Substitutions in a nanobody modelled against a Sphingomonas DUF3617 family protein

The target is a DUF3617 family protein from Sphingomonas.

Target sequence: MTGRVRYAFLGVALTAAAPATLLSQIAPGLWEFSGPRNAPVRRVCLREPEVLARVEHQRRNCTQSIVRNDSITAIVDYTCPGAGFGNSKITMLTPRSMRIETQGISGEAPFAYVVQARRIGPCPAH

Starting nanobody (the binder), numbered sequentially along the chain: QVQLQESGGGLVQPGGSLRLSCAASGLTSSAITWSWYRQAPGKERELVATTLSSSGITQYADSVKGRFTISRDNAKNTVSLQMNSLKPEDTAVYYCNLAGPVRGTNYNYWGQGTQVTVSS

Folding the sequences together gives this model.
């Protein structure tokens, strides 16, 4: 009695997963902002993590345009009607820490500075 | 250190045109904000036109839209303001402003200003 077993090799097509983009890795939660130099450290509950790019205009309704968004660098342009605009270059240092170089116009005043942003935990309960 | 040199101001009749230029030396960053401001006698300084060097975002004061055009030349590190259909109300000292990121330090540079006079 000879049973013939056919080996079927299921070829798993290994689709290379695209590296996660920097902006997709920004988790909501409590973020700590350090800088510019000698400024007090600020802690902010970010419910919309994409707002991280709008450091000068965090509490404004703005339109964003993503210039670059790879795994370690994002460049975001944003415009806030009546409040100005900005360009932010975000560099991922770790998944929970970013360097943000930002510049633009706030109201009618120019701004340019660097901040460090670090996620330090969940937002406090209500 | 960044230094700004403005040029192109002068006297022109109403309806005329002028082109202002501002050259920067000592730039080390390509992601910078160029702006033109103006200050008329007895008035506060106002933003006229601004552009980001990296993205081409531009904004203009309502009083100059359609008449003024900001442009830049990355190879020469210059910004220009083409001013067409000039009016007496455009008479002011025009200032070039450059802002950009620096590691650990903000910087914000102003030119010395160039006079524009629109008069018959």
């Amino acid at each position: 009695m000879t049973g013939r077993v056919r080996y079927a090799f299921l070829g798993v097509a290994l689709t290379a997963a695209a590296p996660a983009t920097l902006l997709s890795q920004i988790a909501p939660g409590l973020w700590e902002f350090s800088g510019p130099r000698n400024a007090p450290v600020r802690r902010v509950c970010l419910r919309e993590p994409e707002v991280l790019a709008r450091v000068e205009h965090q509490r404004r309704n703005c339109t964003q345009s993503i210039v670059r968004n790879d795994s370690i660098t994002a460049i975001v342009d944003y415009t806030c009607p009546g409040a100005g605009f900005g360009n932010s270059k975000i560099t991922m240092l770790t998944p929970r820490s970013m360097r943000i170089e930002t510049q633009g116009i706030s109201g009618e005043a120019p701004f340019a500075y660097v901040v460090q942003a670090r996620r330090i935990g969940p937002c406090p309960a209500h | 250190q960044v230094q700004l040199q403005e040029s192109g101001g002068g006297l022109v009749q109403p309806g005329g045109s002028l082109r202002l230029s501002c050259a920067a030396s000592g730039l080390t960053s390509s992601a910078i904000t160029w702006s033109w401001y103006r200050q008329a006698p007895g008035k506060e300084r106002e933003l006229v036109a601004t552009t980001l060097s990296s993205s081409g975002i531009t904004q203009y004061a309502d009083s100059v839209k359609g008449r003024f055009t900001i442009s830049r030349d990355n190879a020469k590190n210059t910004v220009s303001l083409q001013m067409n259909s000039l009016k007496p109300e455009d008479t002011a000292v025009y200032y070039c402003n450059l802002a950009g990121p620096v590691r650990g330090t903000n910087y914000n540079y102003w030119g010395q200003g160039t006079q524009v006079t629109v008069s018959s």

All structures and binding outcomes are computed predictions rather than measurements.

Trial 1. With the starting design as the template, G104D replaces a CDR3 glycine that has no consistent contact with the target. The variant ranks about the same, and the template is unchanged. The aspartate only grazes target Arg37 and Val114, probably too lightly for its charge to matter.

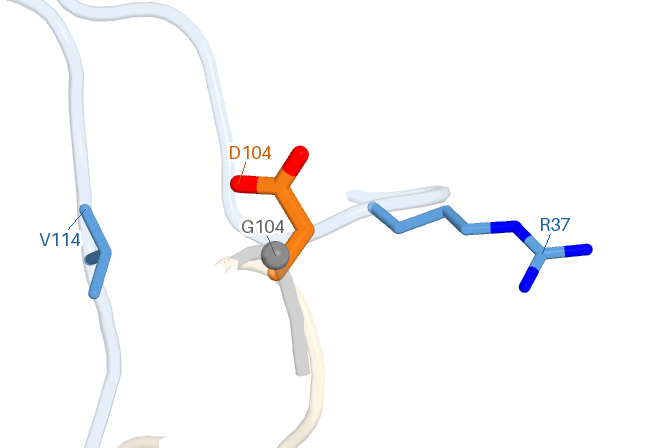
G104D beside target Arg37 and Val114, with the old side chain in gray, the new one in orange and target residues in blue. Each close-up shows one of several predicted models, with close polar atoms joined by dashes; the text goes by what most predictions agree on, which may be fewer bonds.

Trial 2. T50M changes a CDR2 threonine that rests against target Phe85 and Ile105. This design ranks far worse and is dropped. No reliable bound arrangement is predicted, so its contacts cannot be described. Methionine suits nonpolar neighbours in principle, but may be too long for this space.

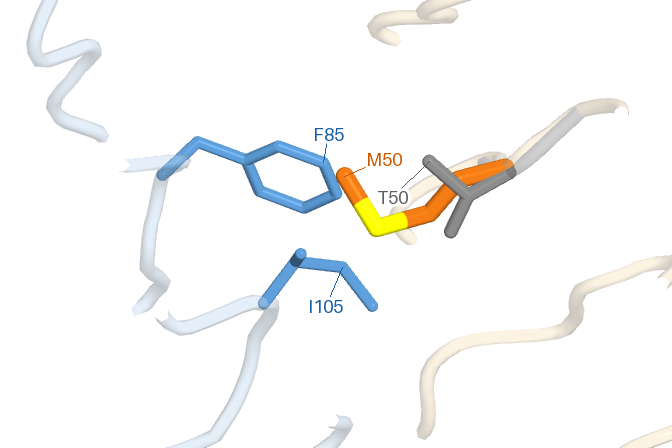
T50M, laid onto the earlier design's pose, with target Phe85 and Ile105.

Trial 3. T50I places isoleucine at the same position, against target Phe85 and Ile105. It also ranks far worse than the template, again without a dependable placement on the target. Isoleucine preserves threonine's branching, but like methionine it is larger and has no hydroxyl. The position may therefore need a small side chain, a polar group, or both.

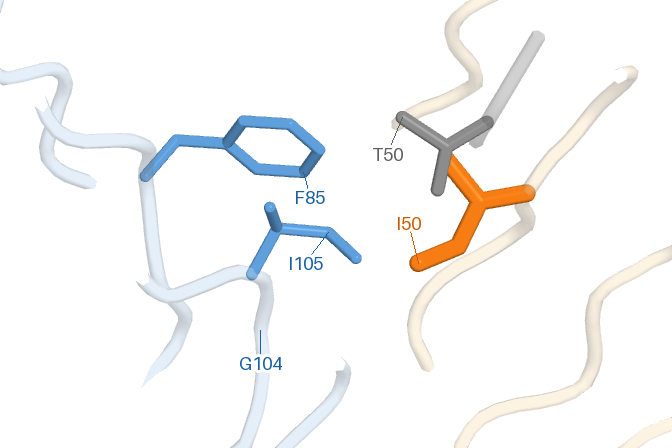
T50I with target Phe85, Gly104 and Ile105.

Trial 4. A31I in CDR1 is combined with P101A in CDR3. In the template, Ala31 makes a backbone hydrogen bond to target Gln103, and Pro101 lies against target Glu101 and Gln103. The pair ranks better and becomes the template. Ile31 contacts target Asn87 and Gln103, while Ala101 reaches target Ala112 and Tyr113 and bonds to Gln103 through its backbone. Binder Thr33 and Ser54 lose their hydrogen bonds to target Gln103 and Asn87, respectively. The added nonpolar surface of isoleucine may help, as may the backbone NH that proline lacked, but the two effects cannot be separated.

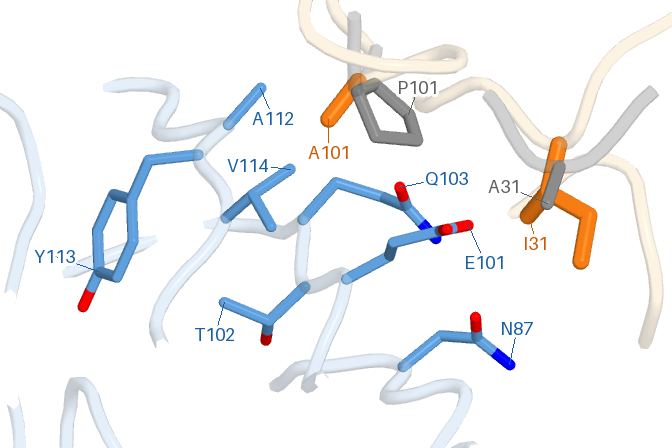
P101A and A31I with target Asn87, Glu101, Gln103, Ala112 and Tyr113.

Trial 5. I57Y introduces an aromatic ring in CDR2, where isoleucine contacts target Asp77 and Phe85. The ranking is essentially unchanged, and Ile57 stays. The tyrosine meets target Thr79 and Phe85, and binder Ser54 gains a hydrogen bond to target Asp77, but binder Gln59 loses touch with Phe85. These changes may offset one another.

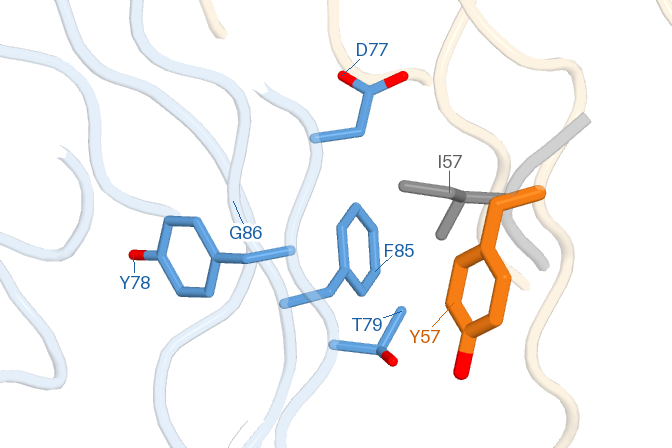
I57Y with target Asp77, Thr79 and Phe85.

Trial 6. N108Q lengthens a CDR3 side chain that only brushes target Pro110. The variant ranks level with the template and is not retained. Glutamine settles more fully against Pro110, and binder Thr33 gains a hydrogen bond to the backbone of target Gly104, but neither appears to add much to predicted binding.

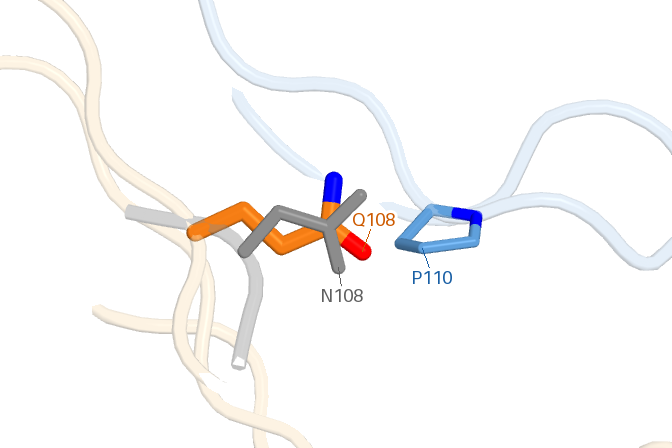
N108Q with target Pro110.

Trial 7. T51D and L52V alter adjacent CDR2 residues, of which Thr51 lightly touches target Phe85 and Leu52 lies against target Asn87. Together they rank worse and are discarded. Asp51 finds no lasting partner, and Val52 contacts target Gln103. Binder Thr33 loses target Phe85 and Ile105, although some contacts form elsewhere, including a backbone hydrogen bond between binder Gly104 and target Arg37. An unpaired charge or the shorter side chain could be unsettling the fit around Phe85.

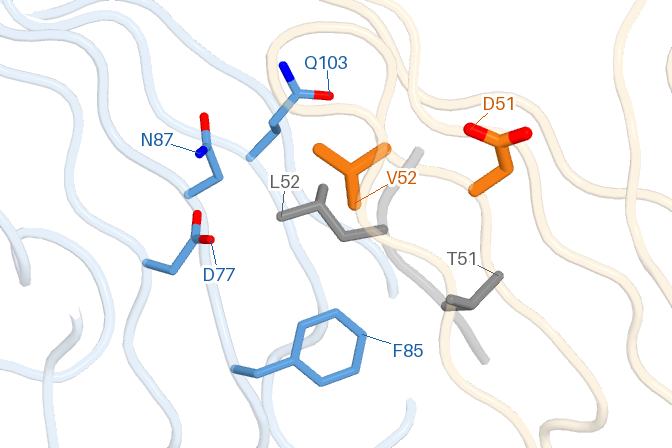
L52V and T51D with target Asp77, Phe85, Asn87 and Gln103.

Trial 8. T33V in CDR1 is paired with T105D in CDR3. Thr33 sits against target Phe85, Gly104 and Ile105, whereas Thr105 has no persistent target contact. The result ranks far better and is adopted as the template. Asp105 forms a salt bridge with target Arg37, and Val33 lies against target Gln103. Binder Ile31, Leu47 and Leu52 gain contact with target Glu101, Ile105 and Gln103, respectively, while Ile31 leaves Asn87 and binder Ala101 loses its bond to Gln103. The new charge pair and the exchange of a hydroxyl for a methyl group within the interface are both plausible causes, and neither is tested alone.

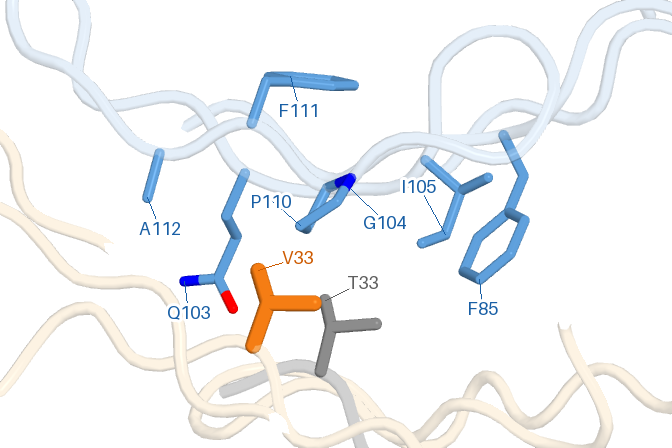
T33V with target Phe85, Gln103, Gly104, Ile105 and Pro110.

Trial 9. G100A adds a methyl group to a CDR3 residue in marginal contact with target Ala112. This variant ranks better and is carried forward as the template. The local contact remains marginal, but binder Ala99 now meets target Phe111, and binder Ser54 gains contact and a backbone hydrogen bond with target Gln103. The backbone bond between binder Gly104 and target Arg37 is lost. Alanine is less flexible than glycine, so the benefit may come from steadying the loop.

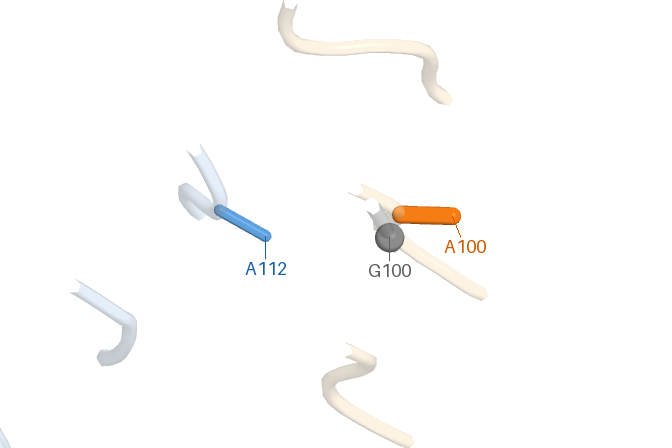
G100A with target Ala112.

Trial 10. I31V and S35W both fall in CDR1, where Ile31 contacts target Glu101 and Gln103, and Ser35 just reaches target Ile105 and Pro110. The combination ranks far worse, so the template stands. Trp35 presses against Ile105 and Pro110, but Val31 keeps only a faint contact with Gln103. In the binder framework, Tyr37 loses its hydrogen bond to the backbone of target Glu108, and Leu47 separates from Ile105 and Glu108. The bulky ring may wedge the surfaces apart, though the shorter valine could also contribute.

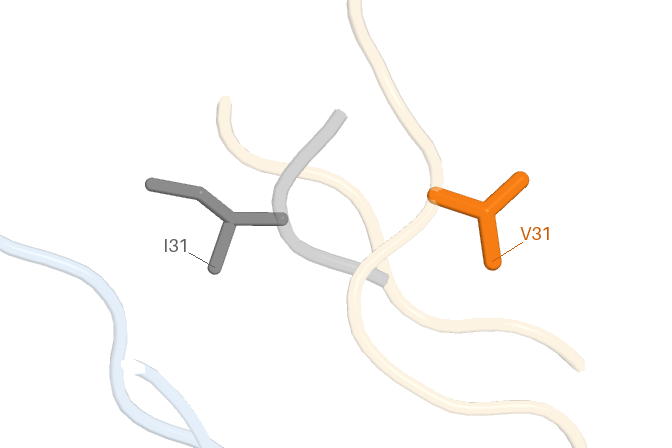
I31V, with the old binder laid onto the new pose and no target residue close enough to be drawn.

Trial 11. S54A in CDR2 accompanies R103G in CDR3. Ser54 hydrogen-bonds to target Asn87 and Gln103, while Arg103 has no regular partner on the target. The design ranks no differently, and neither substitution is kept. Ala54 gives up the side-chain bonds but retains contact and a backbone bond with Gln103. The new glycine makes no steady contact either, and binder Ala99 loses target Phe111. Unless the substitutions compensate for each other, the serine hydroxyl and the arginine seem dispensable.

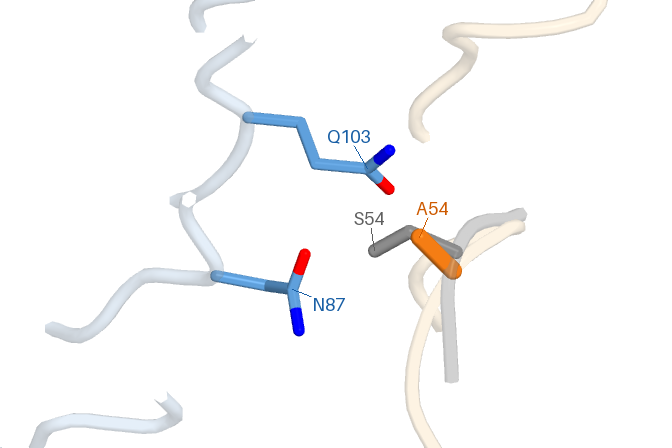
S54A with target Asn87 and Gln103.

Trial 12. V33D puts a carboxylate in CDR1, where valine rests against target Gln103. It ranks far worse, and Val33 remains. The aspartate still touches Gln103, but binder Ser54 loses its close contact and backbone bond with that residue, and binder Leu47 leaves target Glu108. A new hydrogen bond from binder Ser55 to target Asp77 does not compensate. Since neutral threonine and valine are both accommodated here, the likely cost is burying a charge with no positive partner.

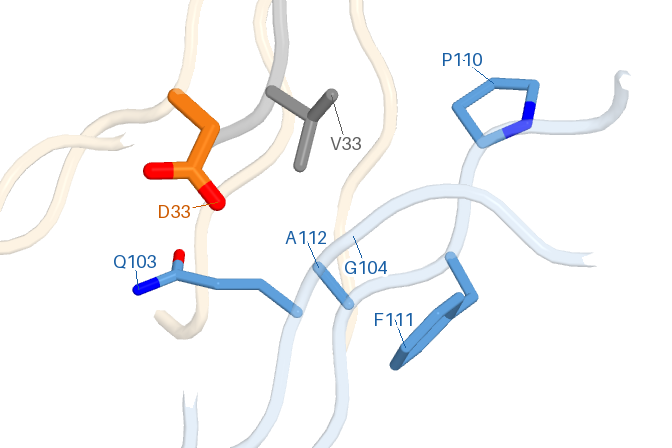
V33D with target Gln103, Gly104, Pro110, Phe111 and Ala112.

Trial 13. A99V enlarges a CDR3 residue that lies against target Pro110 and Phe111. The ranking hardly moves, and the template keeps Ala99. Valine has the same partners. Elsewhere, binder Val33 and Ser55 gain contacts while Leu47 and Ser54 lose some, suggesting that the extra bulk redistributes the interface without improving it.

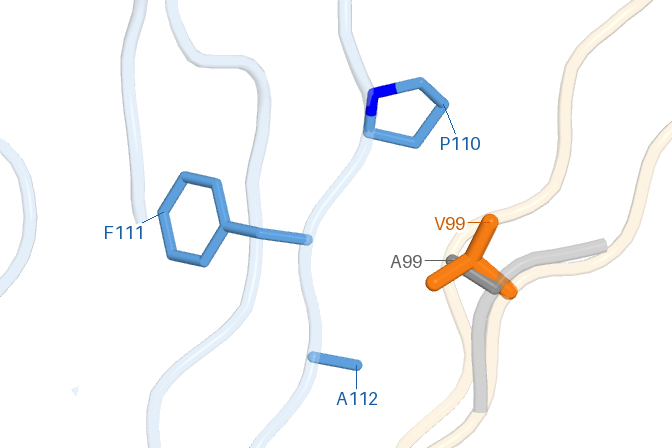
A99V with target Pro110, Phe111 and Ala112.

Trial 14. I57L moves the branch point of the CDR2 side chain that contacts target Asp77 and Phe85. The variant ranks on a par with the template, which is retained. Leucine preserves both contacts, and binder Ser55 comes against target Asn87. Taken with I57Y, this suggests that several large side chains can cover Phe85 equally well.

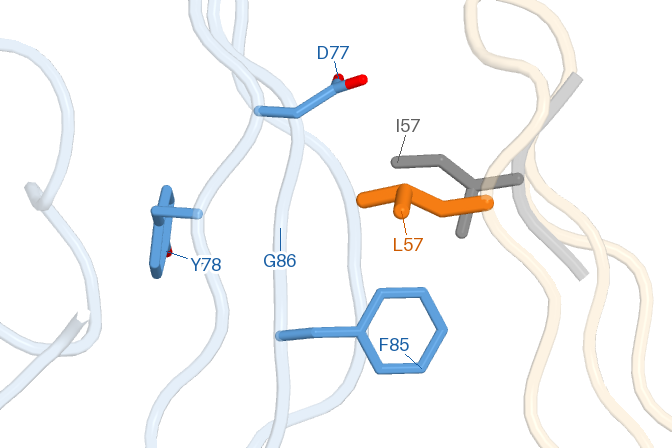
I57L with target Asp77, Tyr78, Phe85 and Gly86.

Trial 15. Q59M replaces a CDR2 glutamine lying against target Phe85. It ranks about the same and is not adopted. Methionine makes the same contact, so the length of this side chain may matter more than the polarity of its tip.

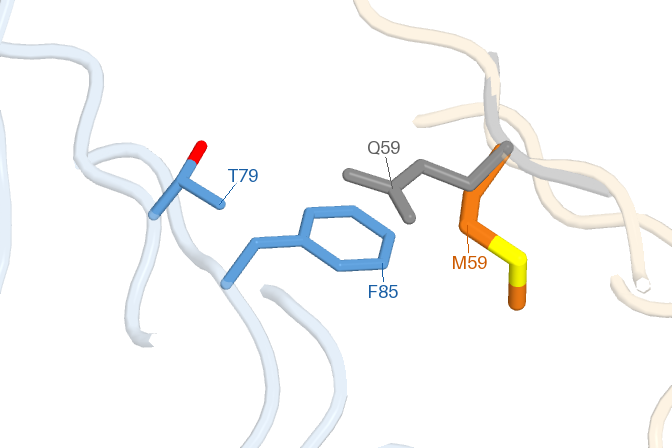
Q59M with target Thr79 and Phe85.

Trial 16. N97D charges a CDR3 residue that only skims target Pro110. No appreciable change in rank follows, and Asn97 stays. The aspartate is similarly peripheral, which may explain why its charge is tolerated. Binder Val33 gains target Pro110 and binder Ser55 gains target Asn87, while binder Ser54 loosens its contact with target Gln103.

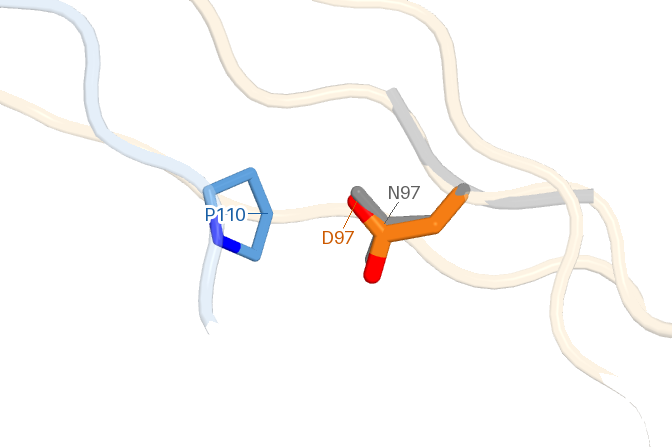
N97D with target Pro110.

The best design is the template from trial 9, carrying A31I, T33V, G100A, P101A and T105D. It ranks far better than the starting nanobody, and its interface is predicted with confidence.

Final sequence: QVQLQESGGGLVQPGGSLRLSCAASGLTSSIIVWSWYRQAPGKERELVATTLSSSGITQYADSVKGRFTISRDNAKNTVSLQMNSLKPEDTAVYYCNLAAAVRGDNYNYWGQGTQVTVSS

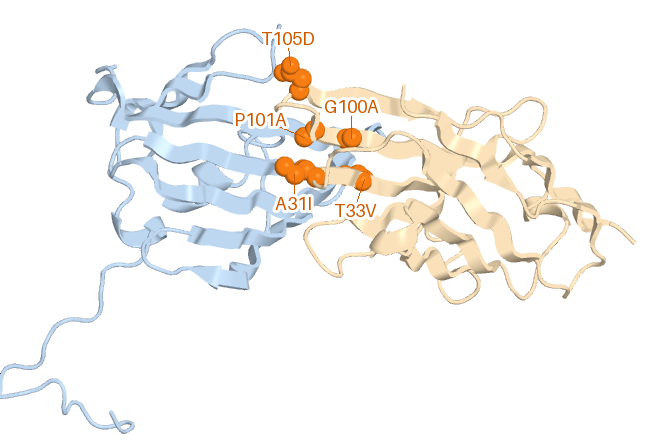
The final complex, with the target in pale blue, the binder in pale orange and side chains that differ from the start as orange spheres.

The predictions favor a binder that covers the target's exposed strands with mostly uncharged side chains. Target Gln103 is central, contacted by binder Ile31, Val33 and Leu52 and hydrogen-bonded by Ser53 and Ser54. Target Phe85 is covered by binder Thr50, Leu52, Ile57 and Gln59, with a strong preference for threonine at 50 and latitude at 57 and 59. Framework Leu47 rests on target Ile105 and Glu108, and Tyr37 bonds to the Glu108 backbone.

In CDR3, the favored design has alanines at 99 to 101 along target Pro110 to Tyr113, with binder Asn106 and Gly104 bonding to the backbone of target Ala112 and Val114. It also places Asp105 by target Arg37, modelled as a salt bridge in trial 8 and as a hydrogen bond to the arginine's backbone in the final complex. The predictions disfavor larger nonpolar residues at binder position 50, a negative charge at 33, and the combinations T51D with L52V and I31V with S35W.